# Side-chain edits at a nanobody interface with an Actinoplanes DUF1508 protein

The site on this DUF1508 domain-containing protein from Actinoplanes posed a mixed chemical problem. A binder had to cover a tryptophan and its nonpolar neighbours while accommodating nearby acidic and polar side chains, which are costly to bury without partners.

Target sequence: MSAARFRVLQLQPGRVYWRLLAINNRDLGRAATAFPDVRSCRAAVVWLQEHAAQLSVLTVRTGPTSWGWRIVADGPAVAVASRQYQRRIQAEQAAAIVLALIPGAEPLADDGVLAI

Starting nanobody (VHH): QVQLQESGGGLVQAGGSLRLSCAASGRSVSDITVGWYRQAPGKEREFVATIFSFGTPVYADSVKGRFTISRDNAKNTVYLQMNSLKPEDTAVYYCAALPARRGGGSSGSRGRRYWGQGTQVTVSS

The predicted pose of the binder on its target:
């Protein structure tokens, strides 16, 4: 649990996401929006860790028998579930765990480039 | 501690445009996260748009493609450009800063959110 860590996910040029991984590499959640580069994505993770106490959880229906979650900053989503859950309470509990892990998770790795 | 002042509201016909301003003092707009919210008569206040301190804008689904949030660091001001206005956009518009604090104590304002007077936007059909 305490070994949670942020990692970059980039499937296309100019569309960078962070994802939060558990100690066993399970994908717990990810950025709600893409960033144009790793630097802006890292800045968003820093912001997220600094503001975690001001964030709240919404559960969202993603299908007839499926639920996801969003973590929101008084309106806009900043993180979303990486998986679906059969029941609302499961999505809610998963989001609460993610929110609790965010402040202490390893931030995005500095690839040896200047941290700015 | 940041103070925000809204302006730029008015009466406009459907399809028209307005630009709202949120002038900040006490903190640089580049260091805070600023959101626009609106409240129509008889409705709860709702999120419209946010520009995060790291520069990313996010919009409510109802305004995507029509509204643009931006900031001007030299004027220390956040703007909401509202295009293709509809009667359902009629509301009092407020800007507010997201508290910039991790959990735990605040040595100034205790995380309380201050809503100003707002600026009235009225869209006639």
């Amino acid at each position: 649990m305490s070994a949670a860590r942020f990692r970059v996910l980039q499937l296309q040029p100019g569309r960078v996401y962070w994802r939060l991984l558990a100690i066993n590499n399970r994908d717990l959640g990810r950025a709600a929006t893409a960033f144009p580069d790793v630097r802006s994505c890292r800045a968003a993770v820093v912001w997220l860790q600094e503001h975690a106490a001001q964030l709240s959880v919404l559960t969202v229906r993603t299908g007839p028998t499926s639920w996801g979650w969003r973590i929101v900053a008084d309106g806009p989503a900043v993180a979303v579930a990486s998986r679906q859950y059969q029941r609302r309470i499961q999505a809610e509990q998963a989001a609460a765990i993610v929110l609790a892990l965010i402040p202490g998770a390893e931030p995005l790795a500095d690839d040896g480039v200047l941290a700015i | 501690q940041v103070q925000l002042q809204e302006s730029g509201g008015g009466l406009v016909q459907a399809g028209g445009s307005l630009r709202l301003s949120c002038a900040a003092s006490g903190r640089s707009v580049s260091d805070i996260t600023v959101g626009w919210y609106r409240q129509a008569p008889g409705k709860e206040r709702e999120f419209v748009a946010t520009i995060f301190s790291f520069g990313t804008p996010v919009y409510a689904d109802s305004v995507k493609g029509r509204f643009t949030i931006s900031r001007d660091n030299a004027k220390n001001t956040v703007y909401l450009q509202m295009n293709s206005l509809k009667p359902e956009d009629t509301a009092v518009y407020y800007c507010a800063a997201l508290p910039a604090r991790r959990g735990g104590g605040s040595s100034g304002s205790r995380g309380r959110r201050y809503w100003g007077q707002g600026t009235q936007v009225t869209v006639s059909s």

All structures and binding outcomes described here were computed rather than measured. Numbering is sequential along each chain and follows no antibody scheme.

In the starting model, the initial lead, binder Thr33 (CDR1), Phe52 and Phe54 (CDR2) and Leu98 (CDR3) gathered around target Trp47. Binder Tyr37, Phe47, Thr50, Val58 and Arg113 met the target loop spanning Asp74 to Pro76. Each mutant was made from, and compared with, the current lead.

## Thr33→Val + Pro99→Met + Arg113→Gln

Binder Thr33 hydrogen-bonded to target Trp47, while in CDR3, Pro99 grazed target His51 and Gln54 and Arg113 formed a salt bridge with target Asp74. This mutant was predicted to bind far less tightly than the current lead. No reliable complex emerged, possibly because the Thr33 hydroxyl and the Arg113 charge disappeared together.

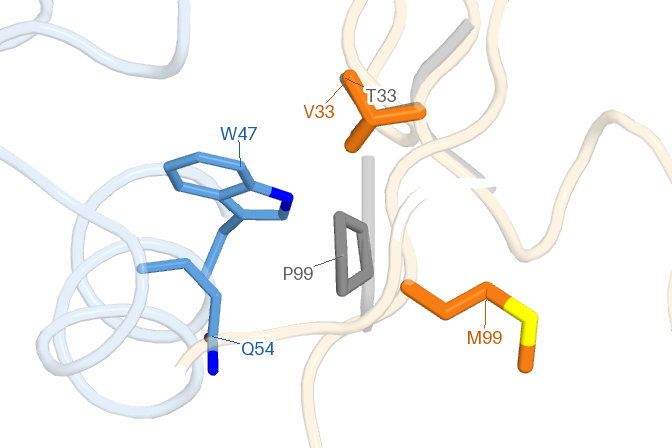
Thr33→Val + Pro99→Met overlaid on the lead's pose near target Trp47 and Gln54, with old side chains gray, new ones orange and target residues blue. The close-ups each come from a single predicted structure, whose polar contacts are dashed; a bond that most other predictions lack is treated as absent in the text.

## Val58→Ile + Arg113→His

Binder Val58 (CDR2) rested against target Pro76, and Arg113 paired with target Asp74. Adopting both edits was expected to weaken binding. Ile58 still met Pro76, but His113 touched Asp74 without a salt bridge, suggesting that the shorter, mostly neutral histidine substituted poorly for arginine.

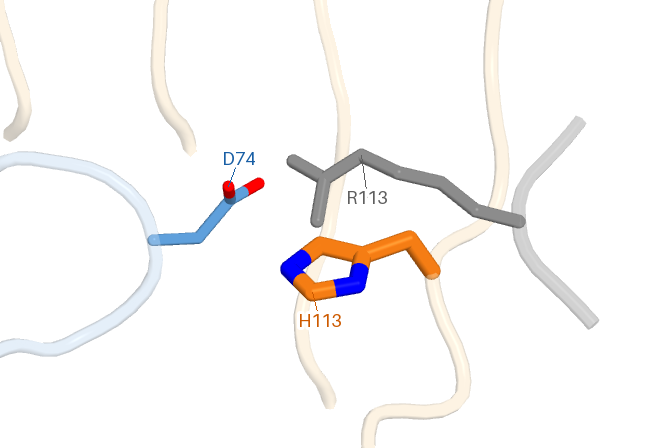
Arg113→His beside target Asp74.

## Phe54→His + Pro99→Val

Binder Phe54 lay against target Phe35, Ala43, Ala44 and Trp47, whereas Pro99 made only glancing contact. The computed verdict was improved binding, and this mutant became the current lead. His54 kept those neighbours except Phe35, Val99 formed a backbone hydrogen bond with target Gln54, and binder Ala100 reached target His51. Replacing proline frees a backbone amide and relaxes the loop, which may explain the gain, although neither edit was tested alone.

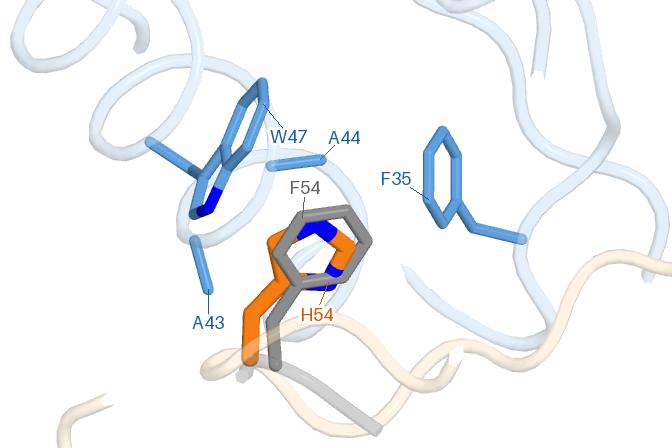
Phe54→His among target Phe35, Ala43, Ala44 and Trp47.

## Ser53→Leu + His54→Trp + Thr56→Trp

In CDR2, Ser53 brushed target Trp47, His54 contacted target Ala43, Ala44 and Trp47, and Thr56 leaned on target Phe35. The prediction amounted to a large loss for binding. The nanobody could not be placed with confidence, perhaps because three enlarged side chains overcrowded the loop's contact face.

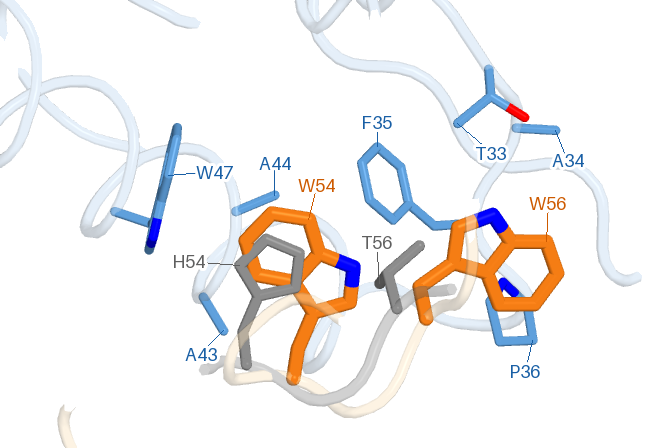
His54→Trp + Thr56→Trp near target Phe35, Ala43, Ala44 and Trp47.

## His54→Asn + Val99→Thr + Ala100→Leu

Binder His54 sat on the target helix bearing Trp47, Val99 bonded to target Gln54, and Ala100 touched target Glu50 and His51. Taken together, the edits gave much weaker modelled binding. Without a dependable structure the cause remained open, though asparagine lacks the ring that had covered the helix.

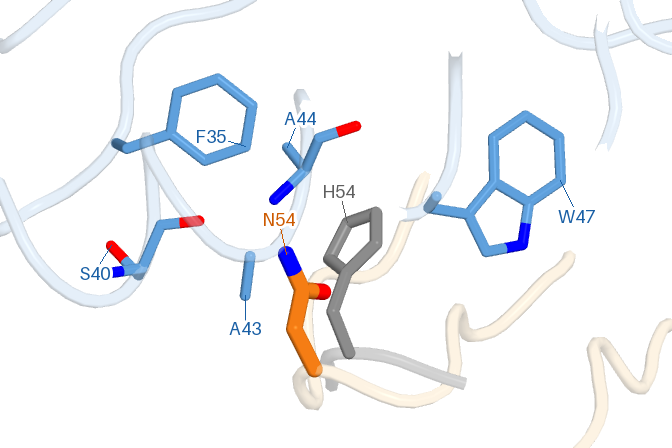
His54→Asn superimposed on the lead's pose, with target Phe35, Ala43, Ala44 and Trp47.

## Thr33→Ser + Val99→Thr + Arg113→Phe

Binder Thr33, Val99 and Arg113 made polar contacts with target Trp47, Gln54 and Asp74, respectively. With these edits, the binder was expected to lose much of its affinity. No convincing bound arrangement was found. Phenylalanine cannot form a salt bridge and serine lacks threonine's methyl group, so either change might have contributed.

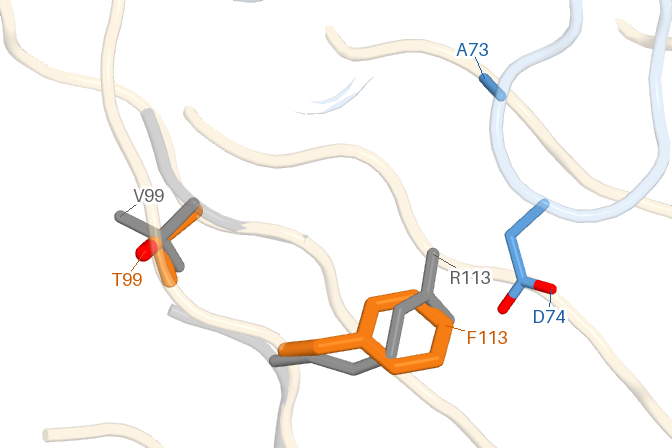
Arg113→Phe + Val99→Thr laid onto the lead's pose, with target Ala73 and Asp74.

## Thr33→Asp + Val58→Leu

Binder Thr33 both packed against and hydrogen-bonded to target Trp47, and Val58 contacted target Pro76. Predicted binding worsened sharply, and the binder's placement became uncertain. Burying a carboxylate beside an indole may be costly, but the reshaped side chain at position 58 could also have mattered.

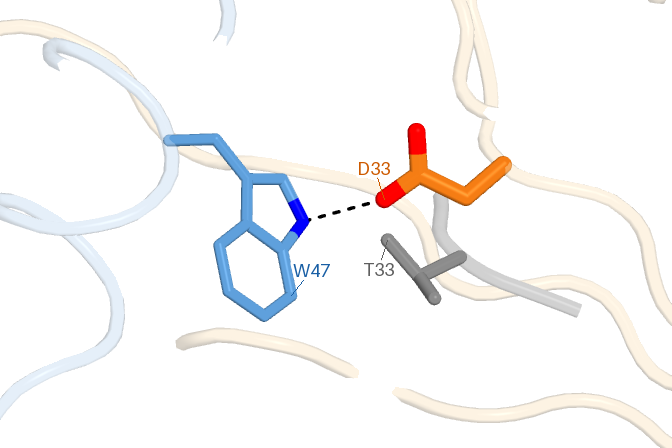
Thr33→Asp beside target Trp47.

## His54→Ile + Arg112→Gln

Binder His54 covered target Ala43, Ala44 and Trp47, while Arg112 (CDR3) scarcely reached target Gln54. The calculation pointed to a major setback for binding and yielded no trustworthy complex. Given the marginal contact of Arg112, exchanging a flat ring for a branched side chain seemed the likelier cause.

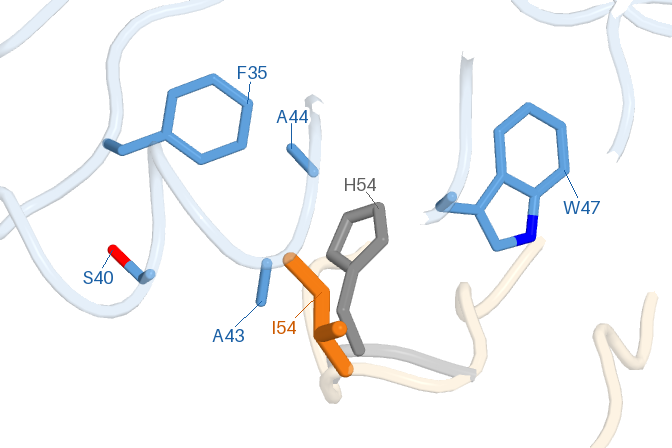
His54→Ile overlaid on the lead's pose, with target Phe35, Ala43, Ala44 and Trp47.

## His54→Phe + Thr56→Leu + Gly111→Ser

Binder His54 lay on the target helix, Thr56 touched target Phe35, and Gly111 (CDR3) had no persistent partner. This mutant was predicted to bind more tightly and became the current lead.

The restored Phe54 regained target Phe35, and Leu56 skimmed target Thr33 and Phe35. Ser111 packed against and hydrogen-bonded to target His51 and made a backbone hydrogen bond with target Gln54, while binder Leu98 and Ala100 lost contact with His51. The new polar contacts and fuller aromatic packing may both have helped.

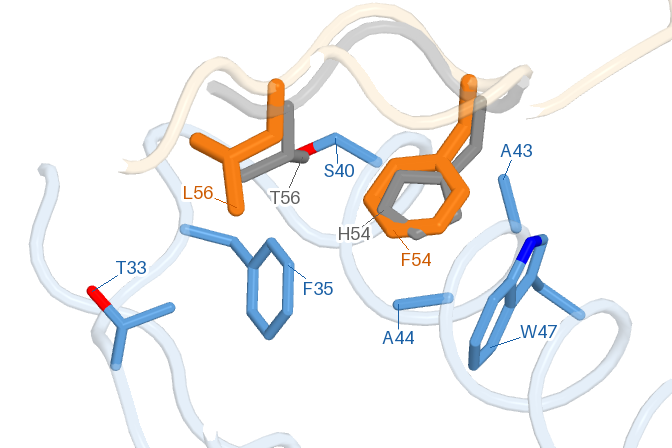
His54→Phe + Thr56→Leu near target Thr33, Phe35, Ala43, Ala44 and Trp47.

## Ser106→Gly + Gly108→Ser

In CDR3, Ser106 made no lasting contact and Gly108 grazed target Glu50. These edits were expected to leave binding about the same, and they were not carried forward. Neither new residue engaged the target consistently, as might be expected at the edge of an interface.

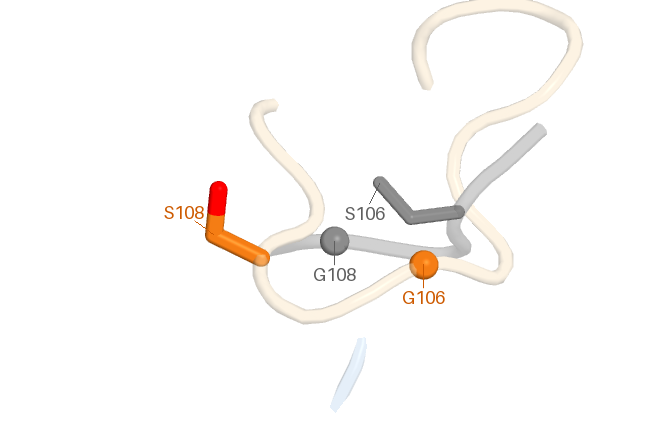
Ser106→Gly + Gly108→Ser, with no target residue close enough to draw.

## Phe52→Tyr + Ser111→His

Binder Phe52 bridged target Trp47, Pro76 and Val78, and Ser111 bonded to target His51 and Gln54. The computed verdict was far weaker binding. Tyr52 retained only Trp47, His111 had no stable contact, and binder Thr50 lost Pro76. Binder Leu98 and Ala100 picked up His51, and Val99 bonded to Gln54, evidently without compensating. The added hydroxyl may have disturbed nonpolar packing, and histidine may have been too bulky to replace serine.

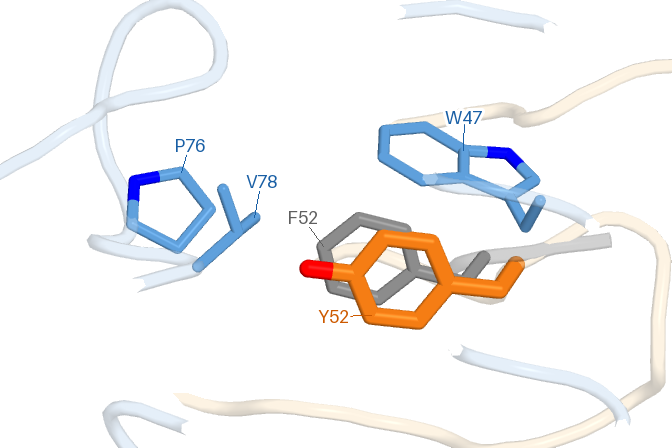
Phe52→Tyr with target Trp47, Pro76 and Val78.

## Thr33→Phe + Leu98→Asn + Arg112→Pro

Binder Thr33 and Leu98 both contacted target Trp47, and Leu98 also met target Gln54, which Arg112 only brushed. The prediction indicated a severe loss for binding, with no credible docked structure. Added bulk and lost nonpolar surface around Trp47, or a proline-constrained CDR3, were all plausible causes.

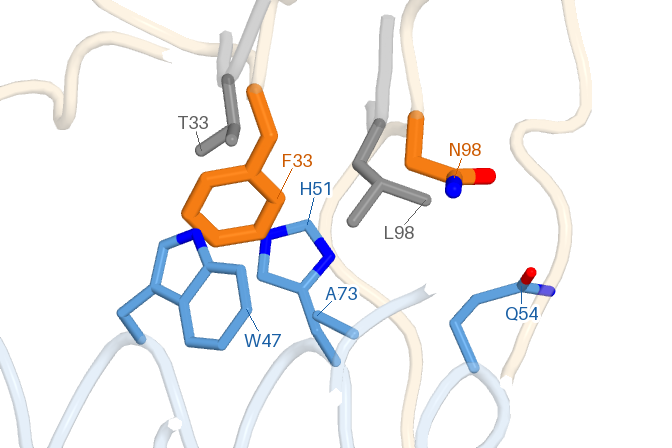
Leu98→Asn + Thr33→Phe superimposed on the lead's pose, with target Trp47, His51, Gln54 and Ala73.

## Phe54→Ile + Arg112→Lys

Binder Phe54 spanned target Phe35, Ala43, Ala44 and Trp47, and Arg112 lightly touched target Gln54. The mutant was modelled as binding far less tightly, and its position was unresolved. Because lysine preserved the charge at 112, the result again suggested that isoleucine could not replace a ring at 54.

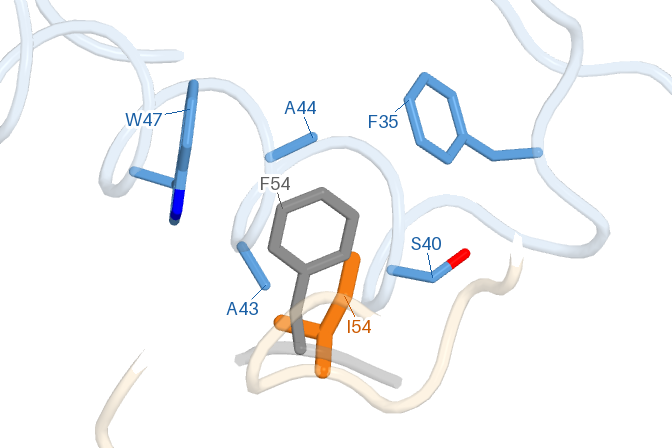
Phe54→Ile laid onto the lead's pose, with target Phe35, Ala43, Ala44 and Trp47.

## Pro57→Ile + Gly108→Ser

Binder Pro57 (CDR2) had no regular target contact, and Gly108 just reached target Glu50. Adopting both edits was predicted to improve binding, making this mutant the current lead. Ile57 likewise lacked a partner and Ser108 only grazed target Gln49 and Glu50, but binder Leu56 now settled against target Thr33. Removing proline may have let CDR2 adjust, though these contacts explained little of the gain.

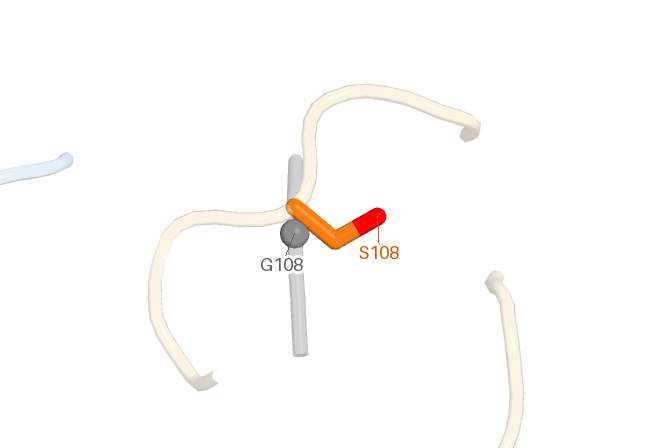
Gly108→Ser, with no target residue near enough to draw.

## Thr33→Asp + Ala100→Ser + Ser107→Gly

Binder Thr33 engaged target Trp47, Ala100 rested on target Glu50, and Ser107 (CDR3) had no sustained contact. Computed binding worsened greatly. Asp33 kept both the hydrogen bond and the packing with Trp47, while Ser100 only skimmed target Glu50 and His51. Binder Leu98 traded target Trp47 and Gln54 for His51, against which Ser111 no longer packed. A poorly solvated charge or rearranged CDR3 packing could account for the loss.

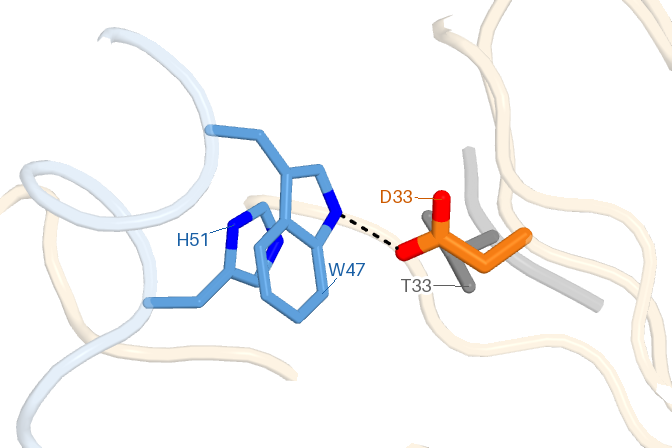
Thr33→Asp with target Trp47 and His51.

## Thr56→Leu + Pro57→Ile + Pro99→Val + Gly108→Ser + Gly111→Ser

The best design carried these five net edits, with position 54 back at phenylalanine. It had a confidently modelled interface and was predicted to bind far better than the starting nanobody.

Final sequence: QVQLQESGGGLVQAGGSLRLSCAASGRSVSDITVGWYRQAPGKEREFVATIFSFGLIVYADSVKGRFTISRDNAKNTVYLQMNSLKPEDTAVYYCAALVARRGGGSSSSRSRRYWGQGTQVTVSS

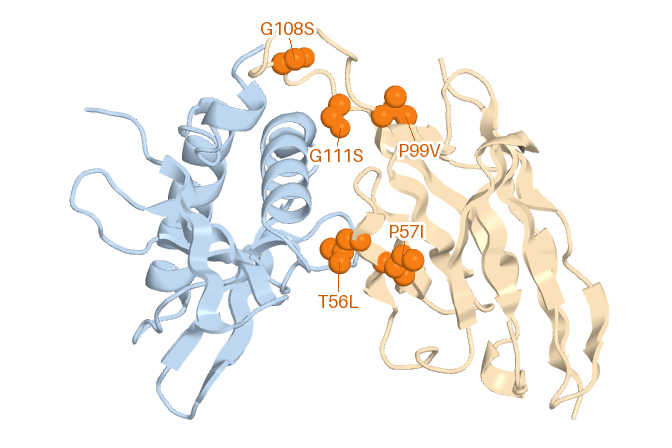
The final complex, with the target pale blue, the binder pale orange and side chains differing from the start as orange spheres.

The predictions favored a closely fitted, largely nonpolar cluster around target Trp47: a small hydrogen-bonding threonine at binder position 33, phenyl rings at 52 and 54, and leucine at 98. Histidine was also tolerated at 54. At the target loop, they favored binder Phe47, Thr50 and Val58 against Pro76, with Tyr37 bonding to the Asp74 backbone and Arg113 pairing with its charge. A small hydroxyl side chain at binder position 111 suited target His51 and Gln54, and replacing binder Pro57 with isoleucine and Pro99 with valine accompanied predicted gains.

The predictions argued against replacing binder Thr33, removing the charge at 113, adding polarity at 52 or 98, enlarging Ser111, or placing isoleucine, asparagine or tryptophan at 54. Because every mutant combined edits, each of these positional preferences remained an inference.